# Interface substitutions in an antibody against an Azospirillaceae monooxygenase

An arginine projected from a helix of the target, an antibiotic biosynthesis monooxygenase from Azospirillaceae, towards aspartates in the first and second heavy-chain loops of the starting antibody Fv.

Target sequence: MIAQLIRLEVAPELREQALALQQVNVEQTRLEPGCRRFDFAAAKDEPGVYYVWEVFDDQAALAAHYAGAYFQAWRTWMLAQPEGKVVRTRFPIDPLWL

Starting design: VH: QVQLQESGPGLVKPSETLSLTCTVSGFSVSDSDLHWVRQAPGKGLEWLGVIIDTGVTLYNTPFTSRLTISVDTSKNQFSLKLSSVTAADTAVYYCARPFYNNKDHWGQGTLVTVSS VL: EIVLTQSPDFQSVTPKEKVTITCRASQSIGNLLHWYQQKPDQSPKLLIKHASESMSGIPSRFSGSGSGTDFTLTINSLEAEDAATYYCQQVYLLPPTFGQGTKLEIK

Folding the sequences together gives this model.
């Protein structure tokens, strides 16, 4: 299994757009055969901070996710933003119990 | 500042493995999506593949059976291996972090010739 | 995969003229198209991102337009230094394919 926790910090002017892209990304990703978990949550008491929990079967499942248009729309948009406007921190993890 | 530099043998024999290294400075290889692109002499740009910060690789369809992209975080390098080469694999090979934080960074390119 | 078709493949042009290069995508890609310039023996240089957004330091004579499937790069008053090959690239989905290129030469 491949899993990661992601922390996103999004500048106020970008939050509506980020959430719209992520809503589509979450809905479509959960339909992938190789996706075990894909959860998106807002951090309590921290406006603009979000967490994503993702778990995929293997590297092939994750590659299929990355190749999809809904993921690419999010990633291309995120990477295009000026430095510091979308801050993404990735925490690779091993799921002990699912 | 940010730099990418390709290195490796300029001459490879047919049927052997082409092996290149991209040395990166100014950022960590583990924090970016890192691409290989090639260009045969007198031809257009051909995207080969990417390694994403999770270690996941995605390869252009014609190369899926021959191409391996990997990362060495301790040396801040990422590499390309292309097996079973022919003369058709003669090209300038570029490593790149295309369009990231309003910046576009490419190596200078290295010519690899496949010849006996 | 998404195929990008450029036109023309080659054009010989006179300085000061307006040059138009087109790129057609095999499916809609919104505005997720980049334009690159490549001079001989150099790596590609990003000119225009997201169809119409000029990169910092790019001369104002370069502009991009279009969305969906049809895109255009325009050079409004060609200079001798603009002799190069121009590529479009889609970044809508992987693999991020390139067009076949348009070579501009100075008469």
């Amino acid at each position: 299994m491949i899993a990661q926790l992601i922390r996103l910090e999004v500048a106020p002017e970008l939050r509506e757009q980020a959430l719209a892209l992520q809503q589509v990304n979450v809905e479509q990703t959960r339909l992938e055969p190789g996706c075990r978990r894909f959860d998106f949550a807002a951090a309590k008491d921290e406006p603009g901070v979000y967490y994503v929990w993702e778990v995929f079967d293997d590297q092939a499942a994750l590659a299929a996710h990355y190749a999809g248009a809904y993921f690419q729309a999010w990633r291309t948009w995120m990477l295009a933003q000026p430095e510091g406007k979308v801050v993404r921190t990735r925490f690779p993890i091993d799921p002990l119990w699912l | 500042q940010v730099q990418l530099q390709e290195s490796g043998p300029g001459l490879v024999k047919p049927s052997e493995t082409l092996s290149l290294t991209c040395t990166v400075s100014g950022f960590s290889v583990s924090d970016s999506d890192l691409h290989w692109v090639r260009q045969a002499p007198g031809k257009g740009l051909e995207w080969l593949g990417v390694i994403i910060d999770t270690g996941v690789t995605l390869y252009n369809t014609p190369f899926t059976s021959r191409l391996t992209i990997s990362v060495d975080t301790s040396k801040n390098q990422f590499s390309l291996k292309l097996s079973s080469v022919t003369a058709a694999d003669t090209a300038v090979y570029y490593c790149a972090r295309p369009f990231y934080n309003n910046k576009d960074h490419w190596g200078q390119g290295t010519l690899v010739t496949v010849s006996s | 995969e998404i195929v990008l078709t450029q036109s023309p493949d080659f054009q010989s042009v006179t300085p000061k003229e307006k040059v138009t290069i087109t790129c057609r995508a095999s499916q809609s890609i919104g505005n997720l198209l980049h334009w690159y310039q490549q001079k001989p023996d150099q790596s590609p240089k990003l000119l225009i991102k997201h169809a119409s957004e000029s990169m910092s330091g790019i001369p104002s004579r370069f502009s991009g337009s279009g969305s969906g499937t049809d895109f255009t790069l325009t050079i409004n008053s060609l200079e001798a230094e603009d002799a190069a090959t121009y590529y479009c690239q889609q970044v809508y989905l992987l693999p991020p394919t390139f067009g076949q290129g348009t070579k501009l030469e100075i008469k």

This residue, target Arg75, paired with heavy-chain Asp33 and Asp53. All structures and binding changes described here were computational predictions, not experimental observations. Each trial modified the best design so far, termed the template, and was ranked against it. Numbering is sequential along each chain.

## Trial 1: heavy-chain D33Y and light-chain L94T

Heavy-chain D33Y with light-chain L94T ranked lower than the start. Heavy-chain Asp33 had formed a salt bridge with target Arg75, while light-chain Leu94 had rested against target Ala67 and Gln72. The variant could not be placed reliably, so lost charge and lost hydrophobic surface remained only possible causes.

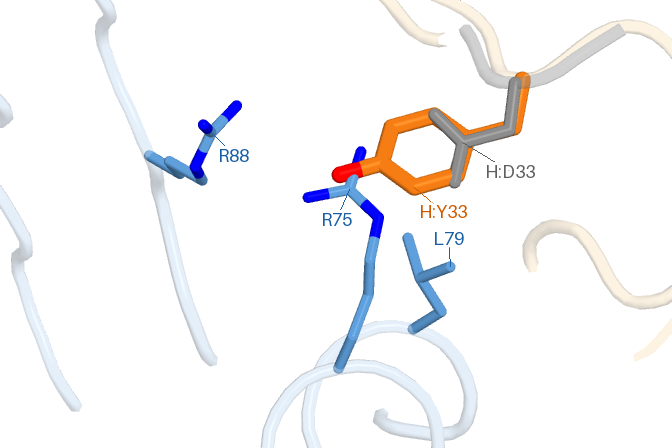
Heavy-chain D33Y is overlaid on the earlier pose near target Arg75, with the old side chain gray, the new one orange and target residues blue. Each close-up shows one of several predicted models, with close polar atoms joined by dashes; some don't hold up in repeat predictions, and the text doesn't count them.

## Trial 2: heavy-chain I52Y

The single substitution heavy-chain I52Y ranked far higher and became the template. Like isoleucine, the tyrosine lay against target Tyr66, but it also hydrogen-bonded to target Gln72. Elsewhere, light-chain Lys49 gained a hydrogen bond to the target Ala80 backbone. A ring with a polar tip probably suited this mixed aromatic and polar surface.

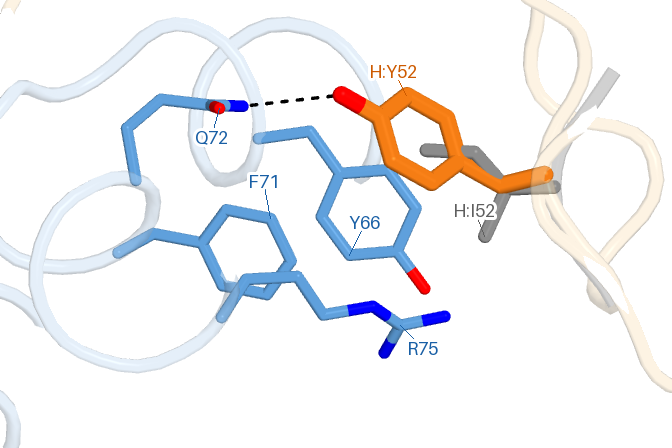
Heavy-chain I52Y is shown with target Tyr66, Phe71, Gln72 and Arg75.

## Trial 3: heavy-chain N102G

Heavy-chain N102G left the ranking essentially unchanged and was not retained. The asparagine had only grazed target residues Leu79 to Pro82, whereas glycine formed backbone hydrogen bonds with Leu79 and Gln81. Heavy-chain Thr54, however, stopped packing against target Tyr66, and the changes may have cancelled.

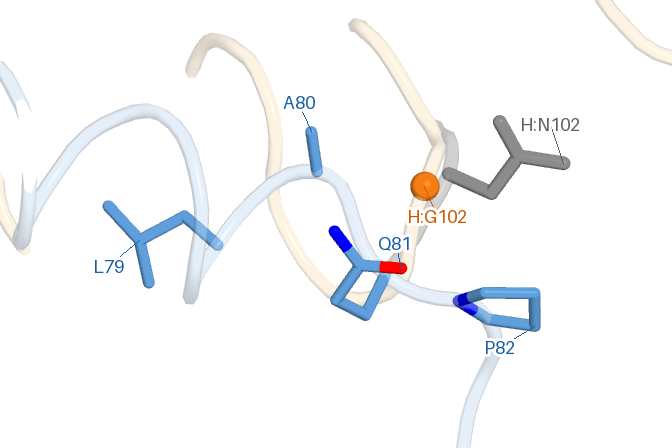
Heavy-chain N102G appears beside target Leu79, Ala80, Gln81 and Pro82.

## Trial 4: heavy-chain G55Q and N102V

With heavy-chain G55Q and N102V, the design ranked far lower. The glutamine, like glycine, scarcely reached the target, and valine kept no consistent contact. Despite gaining other contacts, heavy-chain Asp53 lost its salt bridge to target Arg75 and its backbone hydrogen bond to target Arg90. This suggested a loop rearrangement, which either substitution could have caused.

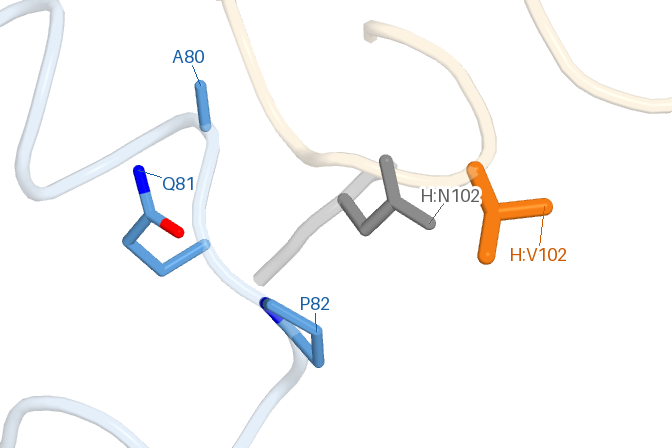
Heavy-chain N102V is drawn with target Ala80, Gln81 and Pro82.

## Trial 5: heavy-chain D33Y and L58I

Pairing heavy-chain D33Y with L58I gave a far lower rank. Tyrosine lay against target Arg75 and Leu79 in place of the salt bridge, and heavy-chain Asp53 also lost its pairing with that arginine. Isoleucine kept leucine's contact with target Ala63 but not those with Tyr66 and Ala67. Covering the arginine without balancing its charge was a plausible penalty.

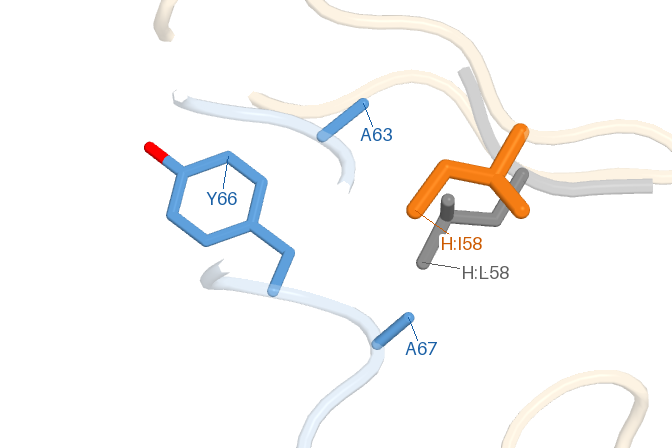
Heavy-chain L58I is shown near target Ala63, Tyr66 and Ala67.

## Trial 6: heavy-chain L58V and Y100H

Heavy-chain L58V and Y100H together ranked higher, and both entered the template. Each reduced direct contact: valine reached only target Ala63, and histidine merely brushed target Leu79, where tyrosine had packed. Meanwhile, heavy-chain Val56 reached target Gln59, and heavy-chain Asn102 gained a backbone hydrogen bond with target Leu79 and packing against Ala80. The smaller side chains may have let their neighbours settle closer.

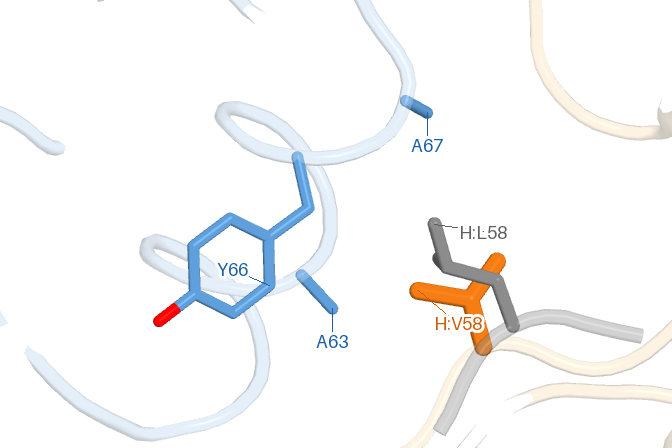
Heavy-chain L58V appears with target Ala63, Tyr66 and Ala67.

## Trial 7: heavy-chain Y52T and light-chain K49R

The variant carrying heavy-chain Y52T and light-chain K49R ranked far lower. Threonine still touched target Tyr66 but lacked tyrosine's packing against Phe71 and hydrogen bond to Gln72. The light-chain arginine preserved lysine's bond to the target Ala80 backbone and added packing there, making loss of the ring the likelier cause.

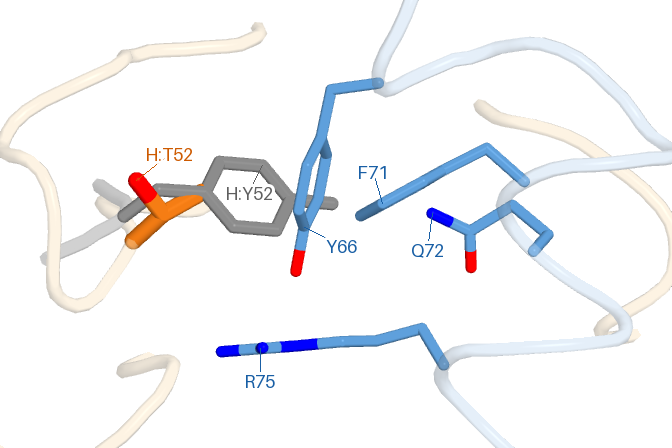
Heavy-chain Y52T is drawn among target Tyr66, Phe71, Gln72 and Arg75.

## Trial 8: heavy-chain D33E and D53Y

Heavy-chain D33E combined with D53Y ranked far below the template. Glutamate maintained the salt bridge to target Arg75. Heavy-chain Asp53 had paired with target Arg75, Arg88 and Arg90, whereas tyrosine offered this cluster only packing and hydrogen bonding. These apparently could not replace a negative charge, although the longer glutamate may also have contributed.

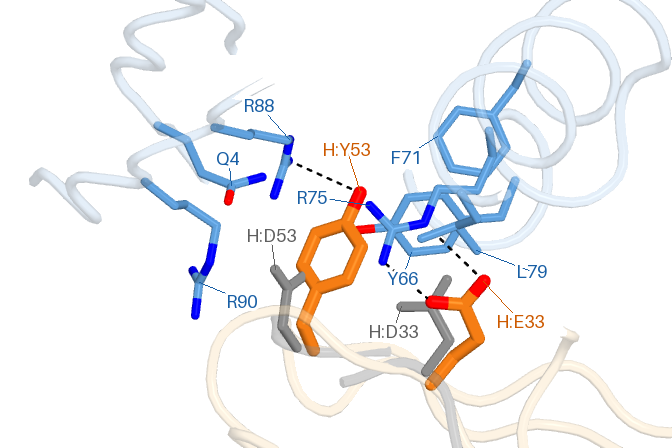
Heavy-chain D53Y and D33E are shown with target Arg75, Arg88 and Arg90.

## Trial 9: heavy-chain D53W

On its own, heavy-chain D53W ranked far lower. Tryptophan spread across target Ile6 and the arginine cluster, but the aspartate's salt bridges and backbone hydrogen bond disappeared. This isolated change supported the inference that a compact acid suited the site better than a broad ring.

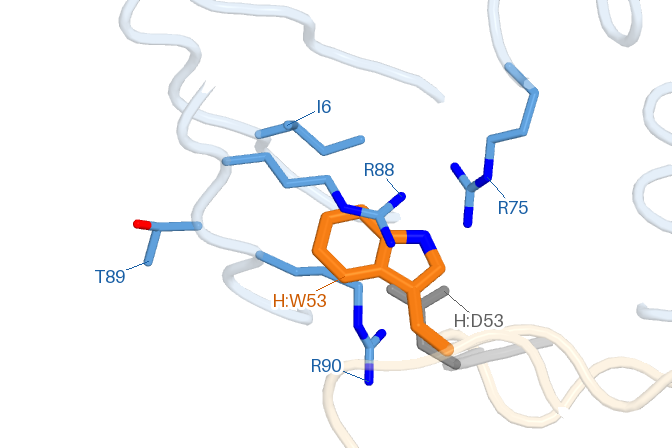
Heavy-chain D53W appears beside target Ile6, Arg75, Arg88 and Arg90.

## Trial 10: heavy-chain N102G and light-chain L93T

Heavy-chain N102G with light-chain L93T ranked about level with the template, and neither was kept. Glycine preserved the hydrogen bonds to target Leu79 and Gln81, which required only backbone atoms. Threonine retained leucine's contact with target Ala69 but not Gly68. Neither original side chain appeared essential.

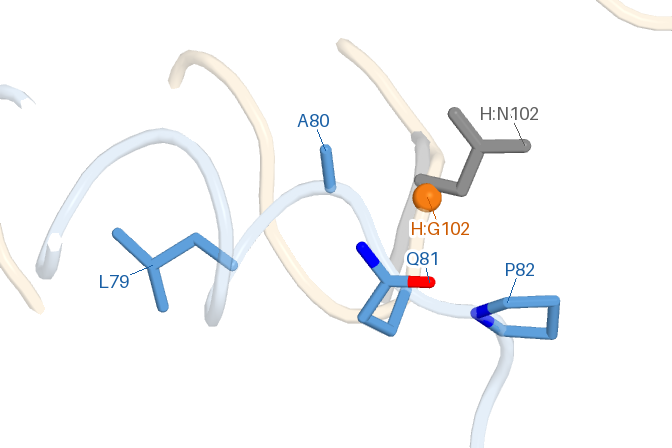
Heavy-chain N102G is shown along target residues Leu79 to Pro82.

## Trial 11: heavy-chain T54G and F99L

After heavy-chain T54G and F99L, the rank hardly moved, so the template stood. Glycine gave up threonine's packing against target Leu62 and Arg90 and its hydrogen bond to Tyr66. Leucine, like phenylalanine, met target Ala80, where light-chain Lys49 now also packed. The contacts did not readily explain why the losses were tolerated.

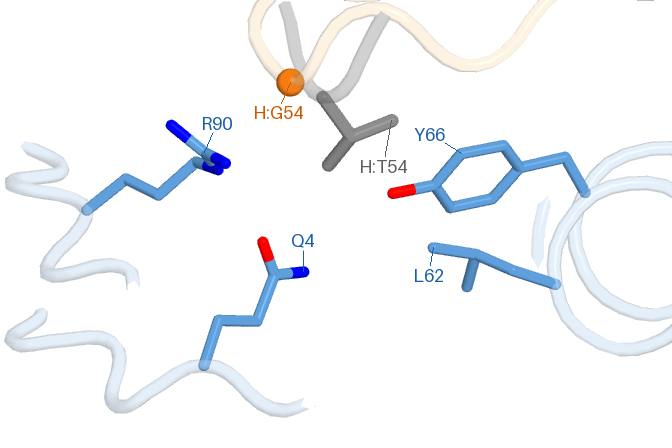
Heavy-chain T54G is drawn near target Leu62, Tyr66 and Arg90.

## Trial 12: heavy-chain Y52F and T54A

Introducing heavy-chain Y52F and T54A lowered the rank. Phenylalanine stayed against target Tyr66 but lost Phe71 and the hydrogen bond to Gln72, while alanine kept only the contact with target Arg90. Heavy-chain Asp53 also lost its salt bridge to that arginine. Each substitution removed a hydrogen-bonding hydroxyl, but their effects could not be separated.

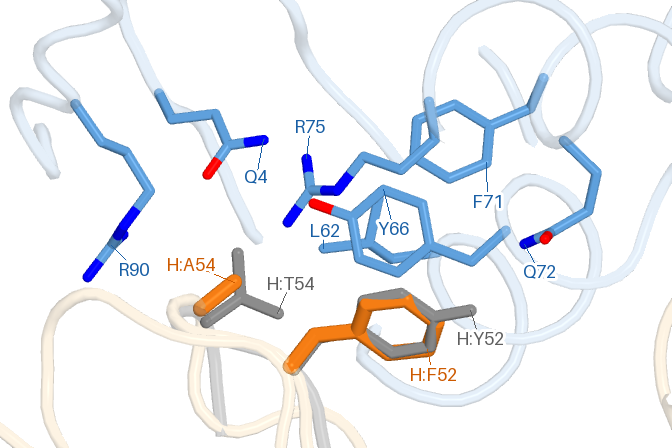
Heavy-chain Y52F and T54A appear with target Leu62, Tyr66, Phe71, Gln72 and Arg90.

## Trial 13: heavy-chain F99L and light-chain P96R

Heavy-chain F99L paired with light-chain P96R ranked higher, and both were carried forward. Leucine preserved the packing against target Ala80, while arginine hydrogen-bonded to target Gln72 from a position where proline had made no lasting contact. Light-chain His50 gained packing against target Thr76, although heavy-chain Asp53 lost its bridge to target Arg75. The arginine's long polar reach was a plausible source of the gain, but it was not tested alone.

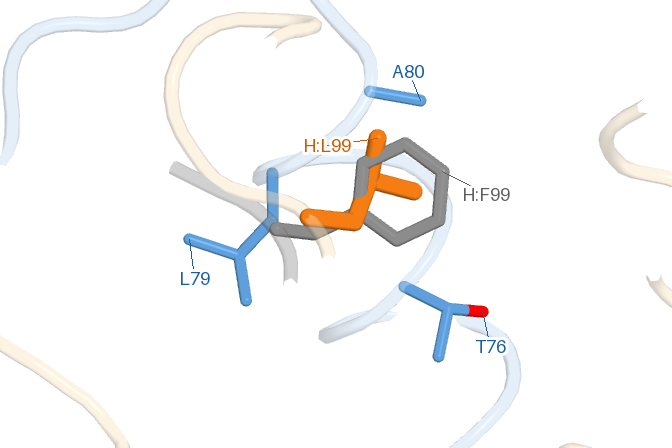
Heavy-chain F99L is shown beside target Thr76, Leu79 and Ala80.

## Trial 14: heavy-chain D53I and light-chain H50Y

The combination of heavy-chain D53I and light-chain H50Y ranked lower. Isoleucine replaced the salt bridges to target Arg88 and Arg90 with simple packing against Arg90. Where histidine had leaned on target Thr76, tyrosine hydrogen-bonded to the Thr76 and Trp77 backbone and touched Ala80. These additions probably failed to offset the missing charge.

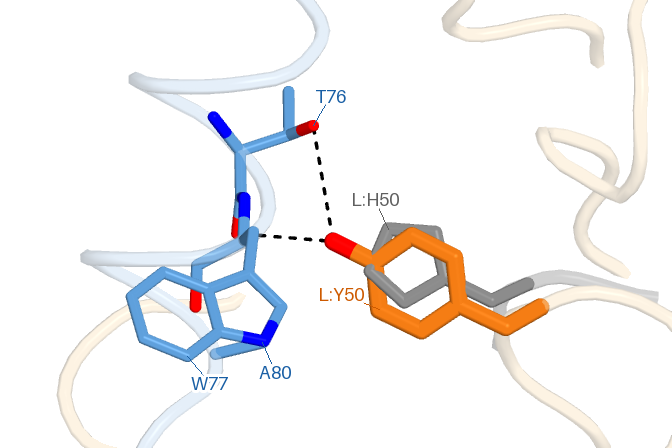
Light-chain H50Y is drawn with target Thr76, Trp77 and Ala80.

## Trial 15: heavy-chain Y52F and N101R

Heavy-chain Y52F with N101R ranked on a par with the template and was not adopted. Of tyrosine's contacts, phenylalanine kept only target Tyr66. Arginine preserved asparagine's backbone bond with target Leu79 and added a salt bridge to target Glu83, while heavy-chain Asp53 regained target Arg75. These charge pairs may have compensated for the absent hydroxyl.

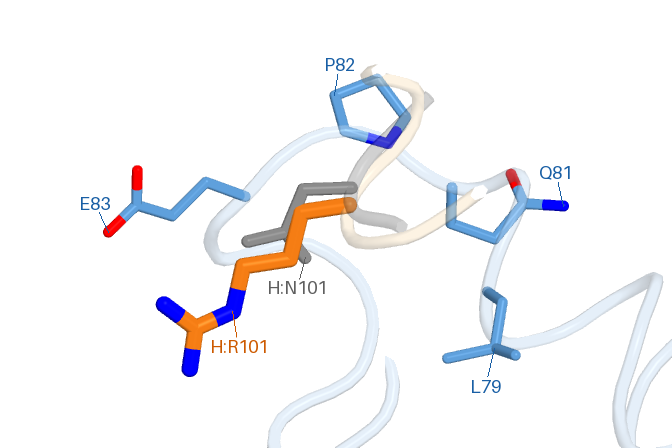
Heavy-chain N101R appears near target Leu79, Gln81, Pro82 and Glu83.

## Heavy-chain I52Y, L58V, F99L and Y100H with light-chain P96R

The design from trial 13 was the best overall and ranked far higher than the start in predicted binding. Its interface was modelled with confidence.

Final design: VH: QVQLQESGPGLVKPSETLSLTCTVSGFSVSDSDLHWVRQAPGKGLEWLGVIYDTGVTVYNTPFTSRLTISVDTSKNQFSLKLSSVTAADTAVYYCARPLHNNKDHWGQGTLVTVSS VL: EIVLTQSPDFQSVTPKEKVTITCRASQSIGNLLHWYQQKPDQSPKLLIKHASESMSGIPSRFSGSGSGTDFTLTINSLEAEDAATYYCQQVYLLPRTFGQGTKLEIK

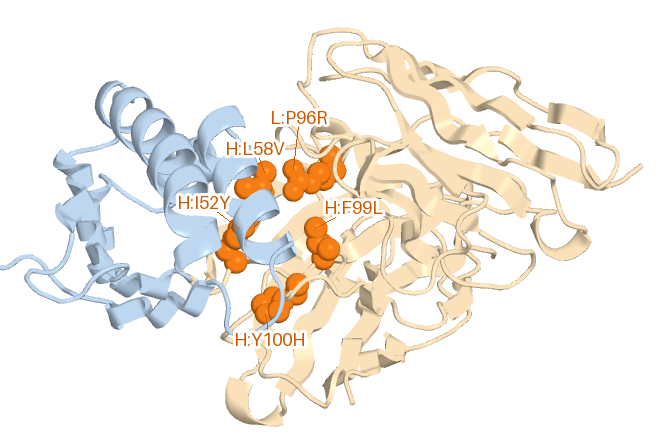
The final complex is shown with the target pale blue, the binder pale orange and side chains differing from the start as orange spheres.

The predictions favored aspartates at heavy-chain positions 33 and 53, facing target Arg75, Arg88 and Arg90, and tyrosine at heavy-chain position 52, spanning target Tyr66, Phe71 and Gln72. They also favored, as pairs, the smaller heavy-chain Val58 and His100, and heavy-chain Leu99 with light-chain Arg96, another partner for target Gln72. Heavy-chain positions 101 and 102 engaged target Leu79 and Gln81 through the backbone, with asparagine and glycine serving about equally at 102.

The models argued against aromatic or hydrophobic replacements for either aspartate, even when these added packing. On evidence from paired substitutions only, they also disfavored a small residue at heavy-chain position 52, simultaneous removal of the hydroxyls at heavy-chain positions 52 and 54, and heavy-chain Gln55 combined with Val102.